The target was a putative L-proline 4-hydroxylase from Cyclobacteriaceae.

Target sequence: MLNKDQIDAYQEQGYLHLTSWLQGDALVQIKEAIEKIEKLDGPEFFREKNSQKIRTVFAPEKFDASILELLEKSSLPILISQLLNTEFYLFQSKLNTKSSLESGVWSWHQDFKFWKEDGMIAPNALTVAILLSDVEVANGPVLAIPSSHKEGEVESYLNNPDGVHDENLKYMITQSTLAKMVKKHSPIIPFTGKAGDVHIFHCNLLHSSYQNMGVEDRKLLMFTFNPTDNIKEVTEPRPDYMVKRNRTALNPN

Starting nanobody, numbered sequentially along the chain: QVQLQESGGGLVQAGGSLRLSCTTSGFTLSGYTMSWFRQAPGEEREFVGAIIGRGGITNYADSVKGRFTISRDNAKNTFYLQMNSLKTEDTAVYYCAALPLGKVYGSSPDTWDYWGQGTQVTVSS

In silico complex, binder last:
Amino acid sequence: MLNKDQIDAYQEQGYLHLTSWLQGDALVQIKEAIEKIEKLDGPEFFREKNSQKIRTVFAPEKFDASILELLEKSSLPILISQLLNTEFYLFQSKLNTKSSLESGVWSWHQDFKFWKEDGMIAPNALTVAILLSDVEVANGPVLAIPSSHKEGEVESYLNNPDGVHDENLKYMITQSTLAKMVKKHSPIIPFTGKAGDVHIFHCNLLHSSYQNMGVEDRKLLMFTFNPTDNIKEVTEPRPDYMVKRNRTALNPN
Amino acid sequence: QVQLQESGGGLVQAGGSLRLSCTTSGFTLSGYTMSWFRQAPGEEREFVGAIIGRGGITNYADSVKGRFTISRDNAKNTFYLQMNSLKTEDTAVYYCAALPLGKVYGSSPDTWDYWGQGTQVTVSS
């Protein structure tokens, strides 16, 4: 279970870092499963424009059941139940890979802006990012503005009506809005750590990532959870592998 | 006014069973996460377990997992703790507590908004 200091930190800063959460044979097994998945292809696979290296694989658990079994048998469902304090379901899953020396940029955004168009009612979701590689400053970590989730939805502009999986996002934050957020809140921090670490963050936390200037690939296995009653139907739904519609609540035991 | 009242405490032999009840008034159970805490003499209140929302999700302290079961009856506005395989270490005053859905809950007593007055459980060897 999360302790009081961890709960207070999440509420105040909008994220948590859990060190050495996944270890040993379980970490090795998941890394091996991901390596096999990376050799596949299909509509779930999104690649960098120039190199054709994987940028994102949606719903990686469709290809190997051990990925979802790891989640369900771990302590994560209990920790998520503490942070959401309601019934919840898996809304989205993805592998985000940033290959060595790849640009791989993700521009500054809040996830809820995009998920609102998928029918998410209120900004009550959270994302769990499991590090499958060591992530240092040179490896293009996720960058975040602590406490920015408390701002609600910040001003954004329509940049690319069709863009979701490259640096040219559909909605982007202006320089002036970013400057206001950095000035008002704590300095930008990187989500660094060792393979097996976990970062948990609020769906309105302002975040981005820059290019990977290191020699190792950066690999994040990400799960997003949403309250079961925090979703409505939409007229043009995205594919199931991008936005899951099975609202069966996860059982933490 | 939100009110919680525990009952069902008493004296029981080690290895025995006991069922505690928490009767609630002034709110609907399905809108709240409900928990049990206990306090042994000279110690701080300790988290025992919780049941979230409409009762699909339960969470237990390691010391009671597999022996204690939390349940609820919405029609009776009542929340239960079934205690099996009781040990002398389970001797304590047991409290029920409540927190509205959507707030973050934890094992610290400070994270819970409403409390009952407690019921004594004594496990003899």
């Amino acid at each position: 279970m999360l302790n009081k200091d961890q709960i207070d930190a999440y509420q105040e800063q909008g994220y948590l870092h859990l060190t050495s959460w996944l270890q040993g044979d379980a970490l090795v097994q998941i890394k091996e499963a991901i390596e096999k998945i990376e050799k596949l292809d299909g509509p779930e696979f999104f690649r960098e424009k120039n190199s054709q290296k994987i940028r994102t694989v949606f719903a990686p658990e469709k290809f190997d059941a051990s990925i979802l079994e790891l989640l369900e048998k771990s302590s994560l469902p209990i920790l998520i139940s503490q942070l959401l304090n309601t019934e919840f379901y898996l809304f989205q899953s993805k592998l985000n890979t940033k290959s060595s020396l790849e640009s791989g940029v993700w521009s500054w955004h809040q996830d809820f802006k995009f998920w609102k168009e998928d029918g998410m009612i209120a900004p009550n979701a959270l994302t769990v990012a499991i590090l499958l590689s060591d992530v240092e400053v040179a490896n293009g970590p996720v960058l975040a503005i602590p406490s920015s989730h408390k701002e609600g939805e910040v001003e954004s502009y329509l940049n690319n009506p069709d863009g979701v999986h490259d640096e040219n996002l559909k909605y982007m934050i202006t320089q002036s809005t970013l400057a206001k957020m950095v000035k008002k809140h704590s300095p930008i921090i990187p989500f660094t750590g060792k393979a097996g670490d976990v970062h948990i963050f609020h769906c309105n936390l302002l975040h981005s990532s820059y290019q990977n200037m290191g020699v190792e690939d950066r690999k994040l296995l990400m799960f997003t959870f949403n309250p079961t009653d925090n979703i409505k139907e939409v007229t043009e739904p995205r594919p199931d592998y991008m936005v899951k519609r099975n609202r069966t609540a996860l059982n933490p035991n | 006014q939100v009110q919680l009242q525990e009952s069902g405490g008493g004296l029981v032999q080690a290895g025995g069973s006991l069922r505690l009840s928490c009767t609630t008034s002034g709110f609907t159970l399905s809108g709240y996460t409900m928990s049990w805490f206990r306090q042994a003499p000279g110690e701080e209140r300790e988290f025992v377990g919780a049941i979230i929302g409409r009762g699909g999700i339960t969470n237990y302290a390691d010391s009671v997992k597999g022996r204690f079961t939390i349940s609820r009856d919405n029609a009776k506005n009542t929340f239960y703790l079934q205690m099996n395989s009781l040990k002398t270490e389970d001797t304590a005053v047991y409290y029920c507590a409540a927190l509205p859905l959507g707030k973050v809950y934890g094992s610290s007593p400070d994270t819970w908004d409403y409390w009952g007055q407690g019921t004594q459980v004594t496990v003899s060897s």

All structures and the effects of all replacements were predicted computationally, not measured.

## Variant 1: I57W

The replacement I57W, in the binder's CDR2 loop, weakened predicted binding relative to the starting design. I57 had rested against target E87 and the strand residue F88. With tryptophan, the nanobody could not be placed reliably on the target, so there were no new contacts to explain the loss. The starting design remained the current lead.

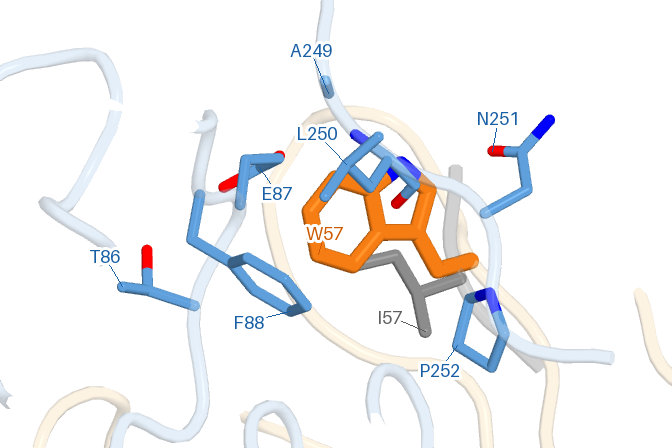
I57W near target E87, F88 and L250, with the old side chain in gray, the new one in orange and target residues in blue. These views use one predicted model apiece and draw its polar contacts as dashes; a bond that most other predictions lack is treated as absent in the text.

## Variant 2: S107G

S107G, in CDR3, had a positive predicted effect. The serine had only grazed target M1 and L2, and the glycine kept a marginal contact with M1. Nearby, binder D110 went from simple packing against target K4 to a salt bridge with it. Glycine's backbone freedom may have let the loop settle more favorably against the target's N-terminal region. This variant became the current lead.

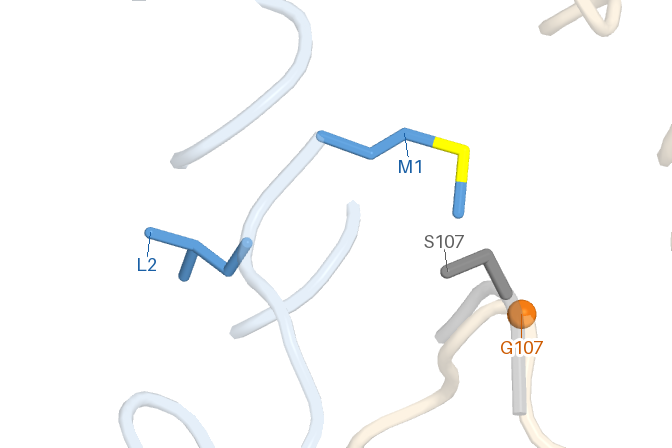
S107G beside target M1 and L2.

## Variant 3: I52L

With I52L in CDR2, predicted binding was much weaker than for the current lead. I52 had packed against the target loop residues N85 and T86, whereas the leucine variant gave no dependable binding geometry. Leucine has the same volume but branches farther from the backbone, so the loss may have reflected shape in these particular surroundings. Isoleucine was kept.

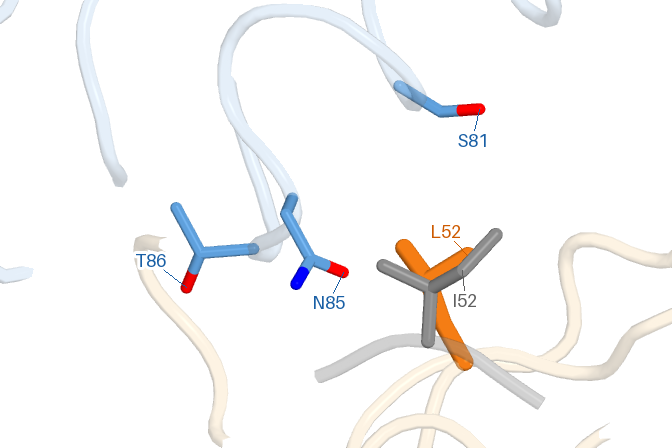
I52L with target S81, N85 and T86.

## Variant 4: I57W with G107 present

I57W, now made on the lead carrying G107, had a negative predicted effect. Tryptophan preserved the isoleucine's contacts with target E87, F88 and P252 and also reached A249 and L250. Elsewhere, binder G55 gained a backbone hydrogen bond to target E87 and binder D110 packed against target K4, but binder I52 lost its packing on target T86. The bulky indole may have made its extra contacts at the expense of the neighboring fit. It was not carried forward.

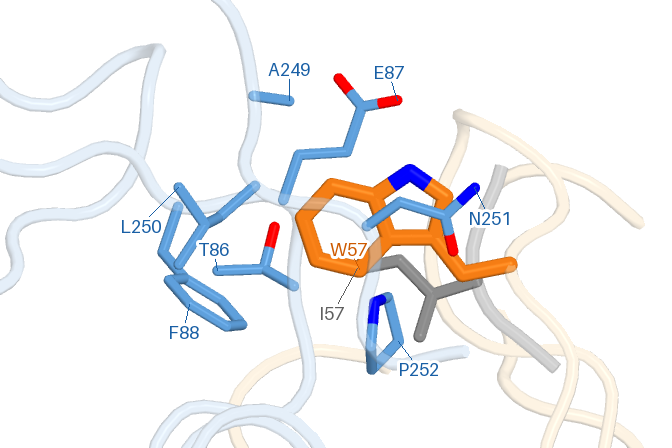
I57W among target T86, E87, F88, A249, L250 and P252.

## Variant 5: Y105R

The CDR3 replacement Y105R made predicted binding much weaker. Y105 had lain against target S81, Q82 and N85, forming a hydrogen bond to S81 and backbone hydrogen bonds with Q82. No trustworthy complex emerged with arginine. A flexible, charged side chain was probably a poor substitute for a rigid ring that both covered this helix and presented a hydroxyl to it. The current lead was unchanged.

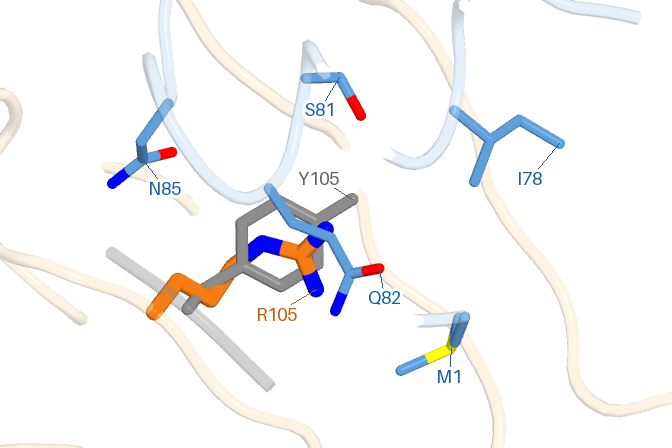
Y105R, overlaid on the earlier design's pose, with target S81, Q82 and N85.

## Variant 6: N59D

The predicted effect of N59D, in CDR2, was strongly negative. N59 had packed against target M1 and the helix residue I78, and the variant's position on the target was uncertain. Aspartate is nearly the same shape as asparagine, which suggested that the cost came from placing a negative charge beside these hydrophobic side chains. The replacement was dropped.

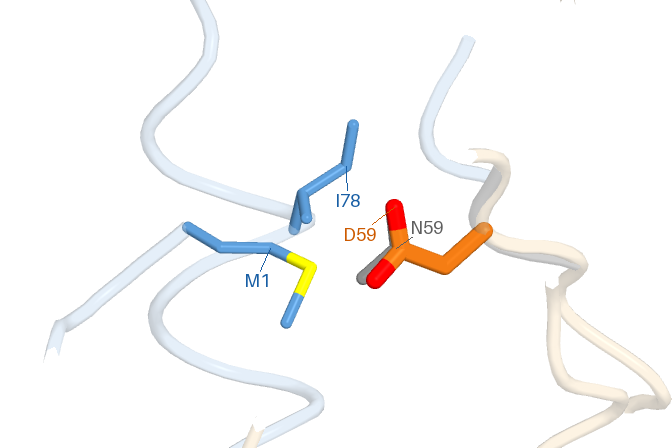
N59D, superimposed on the earlier design's pose, next to target M1 and I78.

## Variant 7: G56Q

G56Q, also in CDR2, gave far weaker predicted binding. G56 had made only glancing contact with target E87 and N251, and the glutamine variant could not be positioned with confidence. Such light contacts did not explain the loss, although the loop may have needed a backbone conformation that favors glycine. G56 was retained.

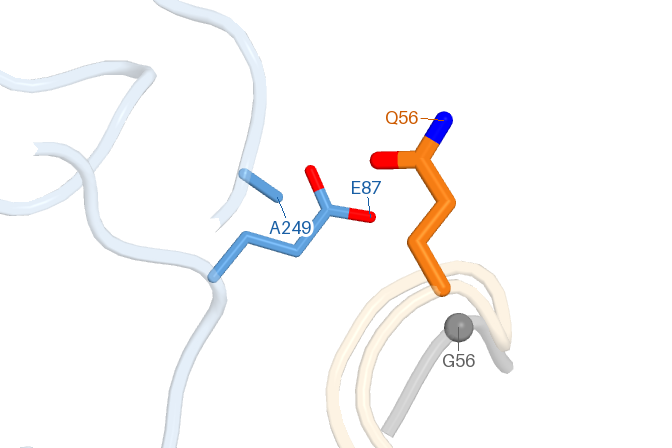
G56Q with target E87 and A249.

## Variant 8: I57V

Predicted binding became much weaker with I57V in CDR2. The isoleucine had contacted target E87, F88 and P252, while the valine variant had no well-defined bound arrangement. Valine keeps the branching of isoleucine but is one carbon smaller, and it may have been too short to bridge target F88 and the C-terminal loop. The current lead stood.

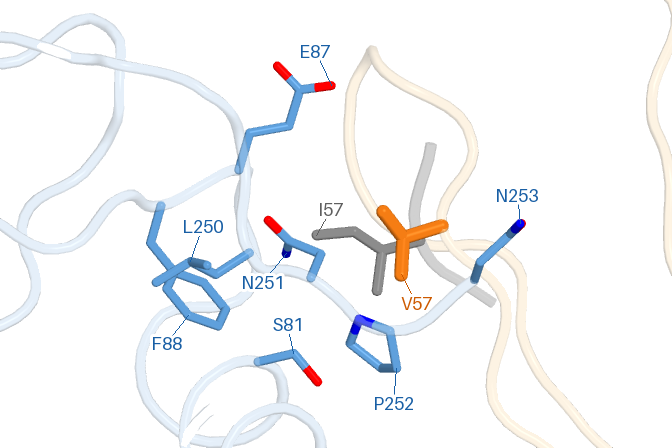
I57V near target E87, F88, L250 and P252.

## Variant 9: K103L

K103L, in CDR3, had a large negative predicted effect. K103 had formed a backbone hydrogen bond to target N85, and no reliable complex was obtained with leucine. Because leucine offers the same backbone groups, that contact alone did not account for the result. A branched hydrophobic side chain may have altered the loop's preferred shape. Lysine stayed in place.

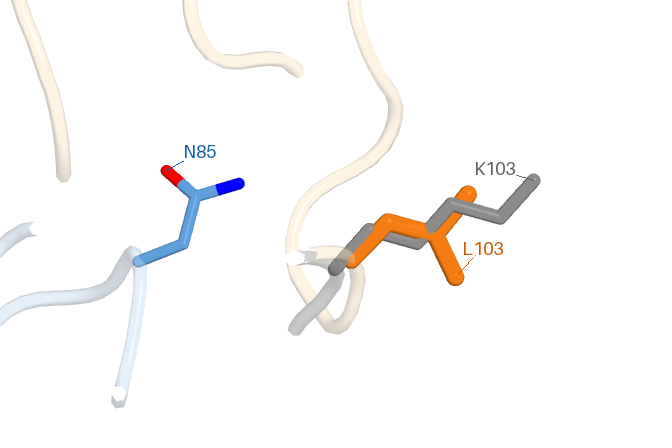
K103L, overlaid on the earlier design's pose, beside target N85.

## Variant 10: I57F

The CDR2 replacement I57F strengthened predicted binding. Phenylalanine gave up the isoleucine's packing on target E87, kept F88 and P252, and added P77, I78 and S81 on the helix and L250 and N251 in the C-terminal loop. Binder I52 also gained packing against target S81.

The phenyl ring appeared to suit this largely hydrophobic patch. Size alone was not the explanation, since both the smaller valine and the larger tryptophan had weakened predicted binding. Unlike tryptophan in variant 4, phenylalanine reached the helix and left binder I52 against target T86. The variant, carrying S107G/I57F, became the current lead.

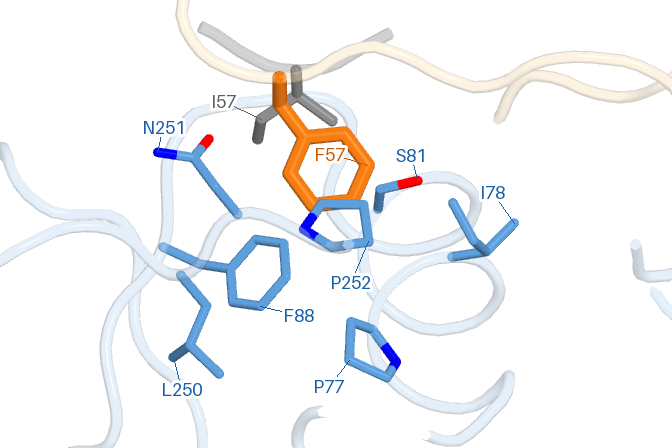
I57F among target P77, I78, S81, F88, L250 and P252.

## Variant 11: I52L with F57 present

On the lead containing F57, I52L left predicted binding essentially unchanged. Isoleucine had packed against target S81 and T86, and leucine kept T86 while exchanging S81 for N85. The same replacement had been strongly unfavorable in variant 3, so F57 may have anchored CDR2 well enough to tolerate a different shape nearby. With no clear gain, I52 was kept.

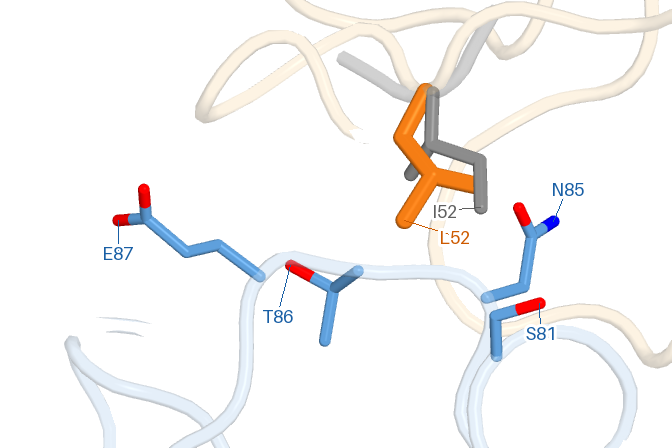
I52L alongside target S81, N85, T86 and E87.

## Variant 12: S108W

S108W, in CDR3, produced stronger predicted binding. Serine had packed only against target K4, whereas tryptophan lay against N3, K4 and I7 at the start of the N-terminal helix. The broad indole plausibly covered nonpolar surface on I7 and the aliphatic part of K4 that serine was too small to shield. W108 joined G107 and F57 in the current lead.

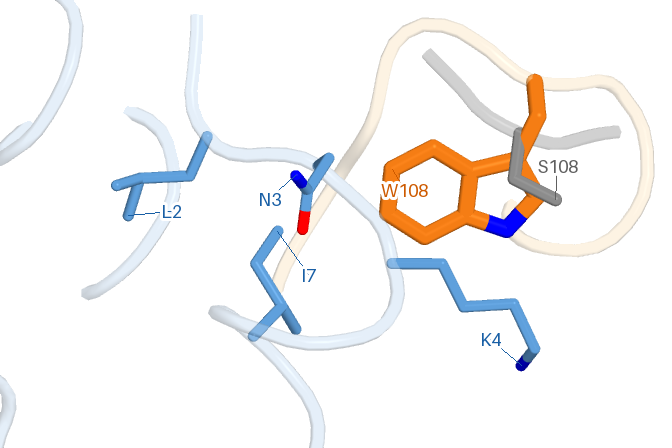
S108W with target L2, N3, K4 and I7.

## Variant 13: G106Y

For G106Y, in CDR3, the predicted effect was strongly negative. G106 had sat in light contact with target M1, I7 and Q82, and the tyrosine variant yielded no credible placement. A large ring may have found no room between the loop and the target, or the loop may have depended on glycine's backbone angles. The replacement was not retained.

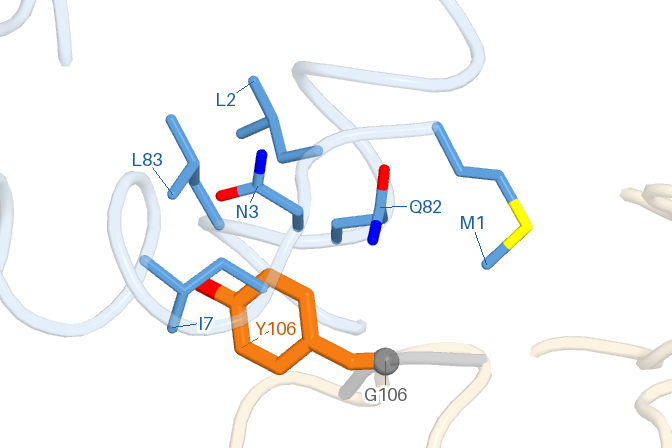
G106Y, superimposed on the earlier design's pose, near target M1, I7, Q82 and L83.

## Variant 14: Y105F

Y105F, in CDR3, greatly weakened predicted binding. Phenylalanine preserved the packing on target S81, Q82 and N85 and the backbone hydrogen bonds with Q82, and it added contact with M1. However, the hydrogen bond to S81 disappeared, and binder F57 lost its packing on target F88 and L250. Since only a hydroxyl had been removed, that group probably mattered both for its own bond and for seating the neighboring CDR2. The current lead kept tyrosine.

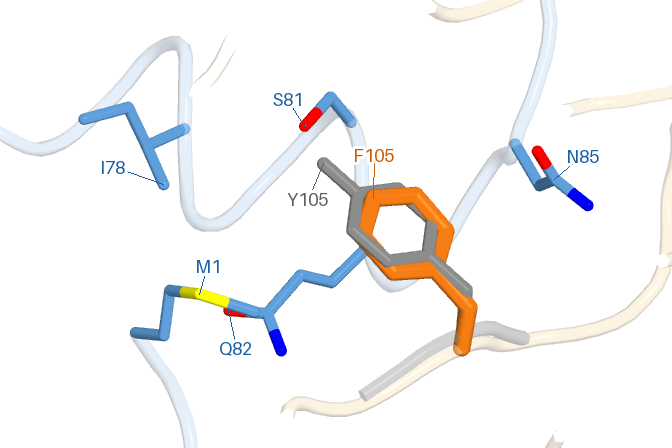
Y105F with target M1, S81, Q82 and N85.

## Variant 15: G106A

Predicted binding was far weaker with the CDR3 replacement G106A. Alanine brushed target M1, I7 and Q82 just as glycine had, and binder Y105 gained packing on target M1, so the contacts did not explain the loss. Together with G106Y, the result suggested that even a methyl group disturbed the loop's conformation or its close approach to the target. Glycine was retained.

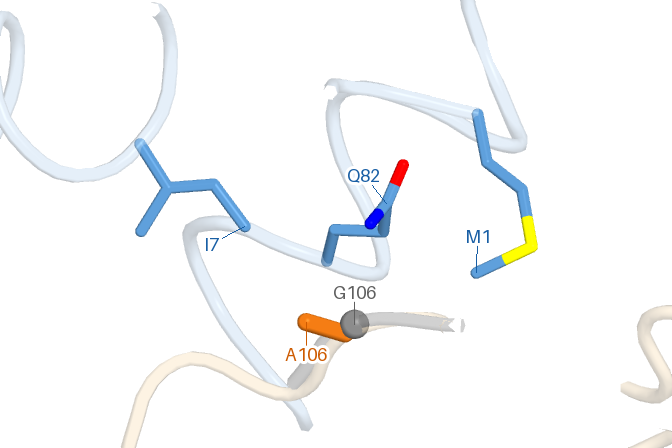
G106A beside target M1, I7 and Q82.

## Variant 16: G102R

G102R, in CDR3, had a strongly negative predicted effect. Arginine maintained the glycine's backbone-to-backbone hydrogen bond with target N85, packed against T86 and P227, and formed a salt bridge with D229. Binder R54 also gained a backbone hydrogen bond to target E87. These additions gave no reason for the decline, though loop strain or the cost of desolvating arginine may have outweighed them. The variant was set aside.

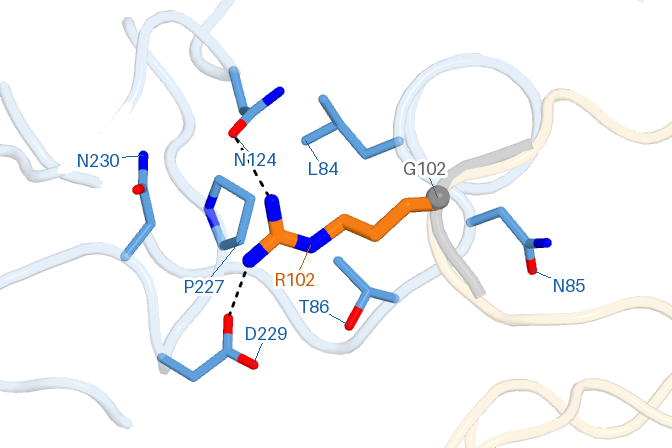
G102R among target N85, T86, P227 and D229.

## Final design

The best design overall was variant 12, which carried I57F/S107G/S108W. Its predicted binding was much stronger than that of the starting nanobody, and its interface was modelled with confidence.

Final sequence: QVQLQESGGGLVQAGGSLRLSCTTSGFTLSGYTMSWFRQAPGEEREFVGAIIGRGGFTNYADSVKGRFTISRDNAKNTFYLQMNSLKTEDTAVYYCAALPLGKVYGGWPDTWDYWGQGTQVTVSS

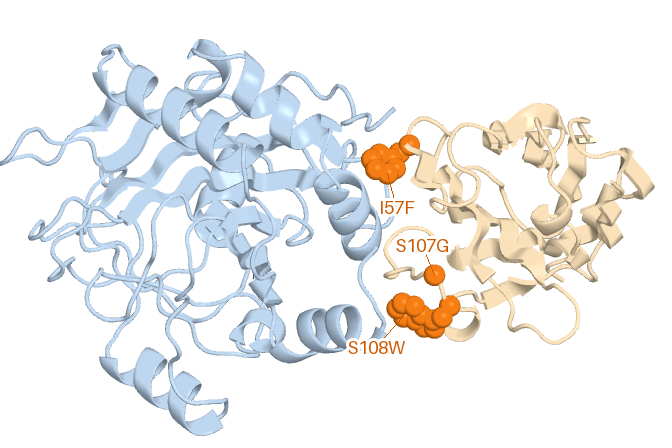
The final complex, with the target in pale blue, the binder in pale orange and the side chains changed by I57F/S107G/S108W as orange spheres.

## What the predictions favored

The predictions favored a binder organized around target N85 and the helix preceding it. Binder T33 and the backbone of P100, G102 and K103 formed hydrogen bonds with N85, while binder V104 supplied a small hydrophobic side chain against target I7, Q11 and L83. Position 105 called for tyrosine, with its ring against target S81, Q82 and N85 and its hydroxyl bonded to S81.

Aromatic side chains were favored at the flanking patches. Phenylalanine at binder position 57 bridged the target's P77–S81 helix segment, F88 and the C-terminal loop, and tryptophan at 108 covered target N3, K4 and I7. Binder F47 lay against target M1, and a neutral N59 against target I78. At binder position 52, beside target T86, isoleucine was the safer choice, as leucine was tolerated only once F57 was present.

Glycine was preferred over the alternatives examined at binder positions 56, 102, 106 and 107, probably for loop shape or close approach. The predictions argued against valine or tryptophan at 57, aspartate at 59, leucine at 103, and arginine or phenylalanine at 105. They also did not reward added contacts in themselves: W57 and R102 each touched more of the target than the residues they replaced, yet both weakened predicted binding.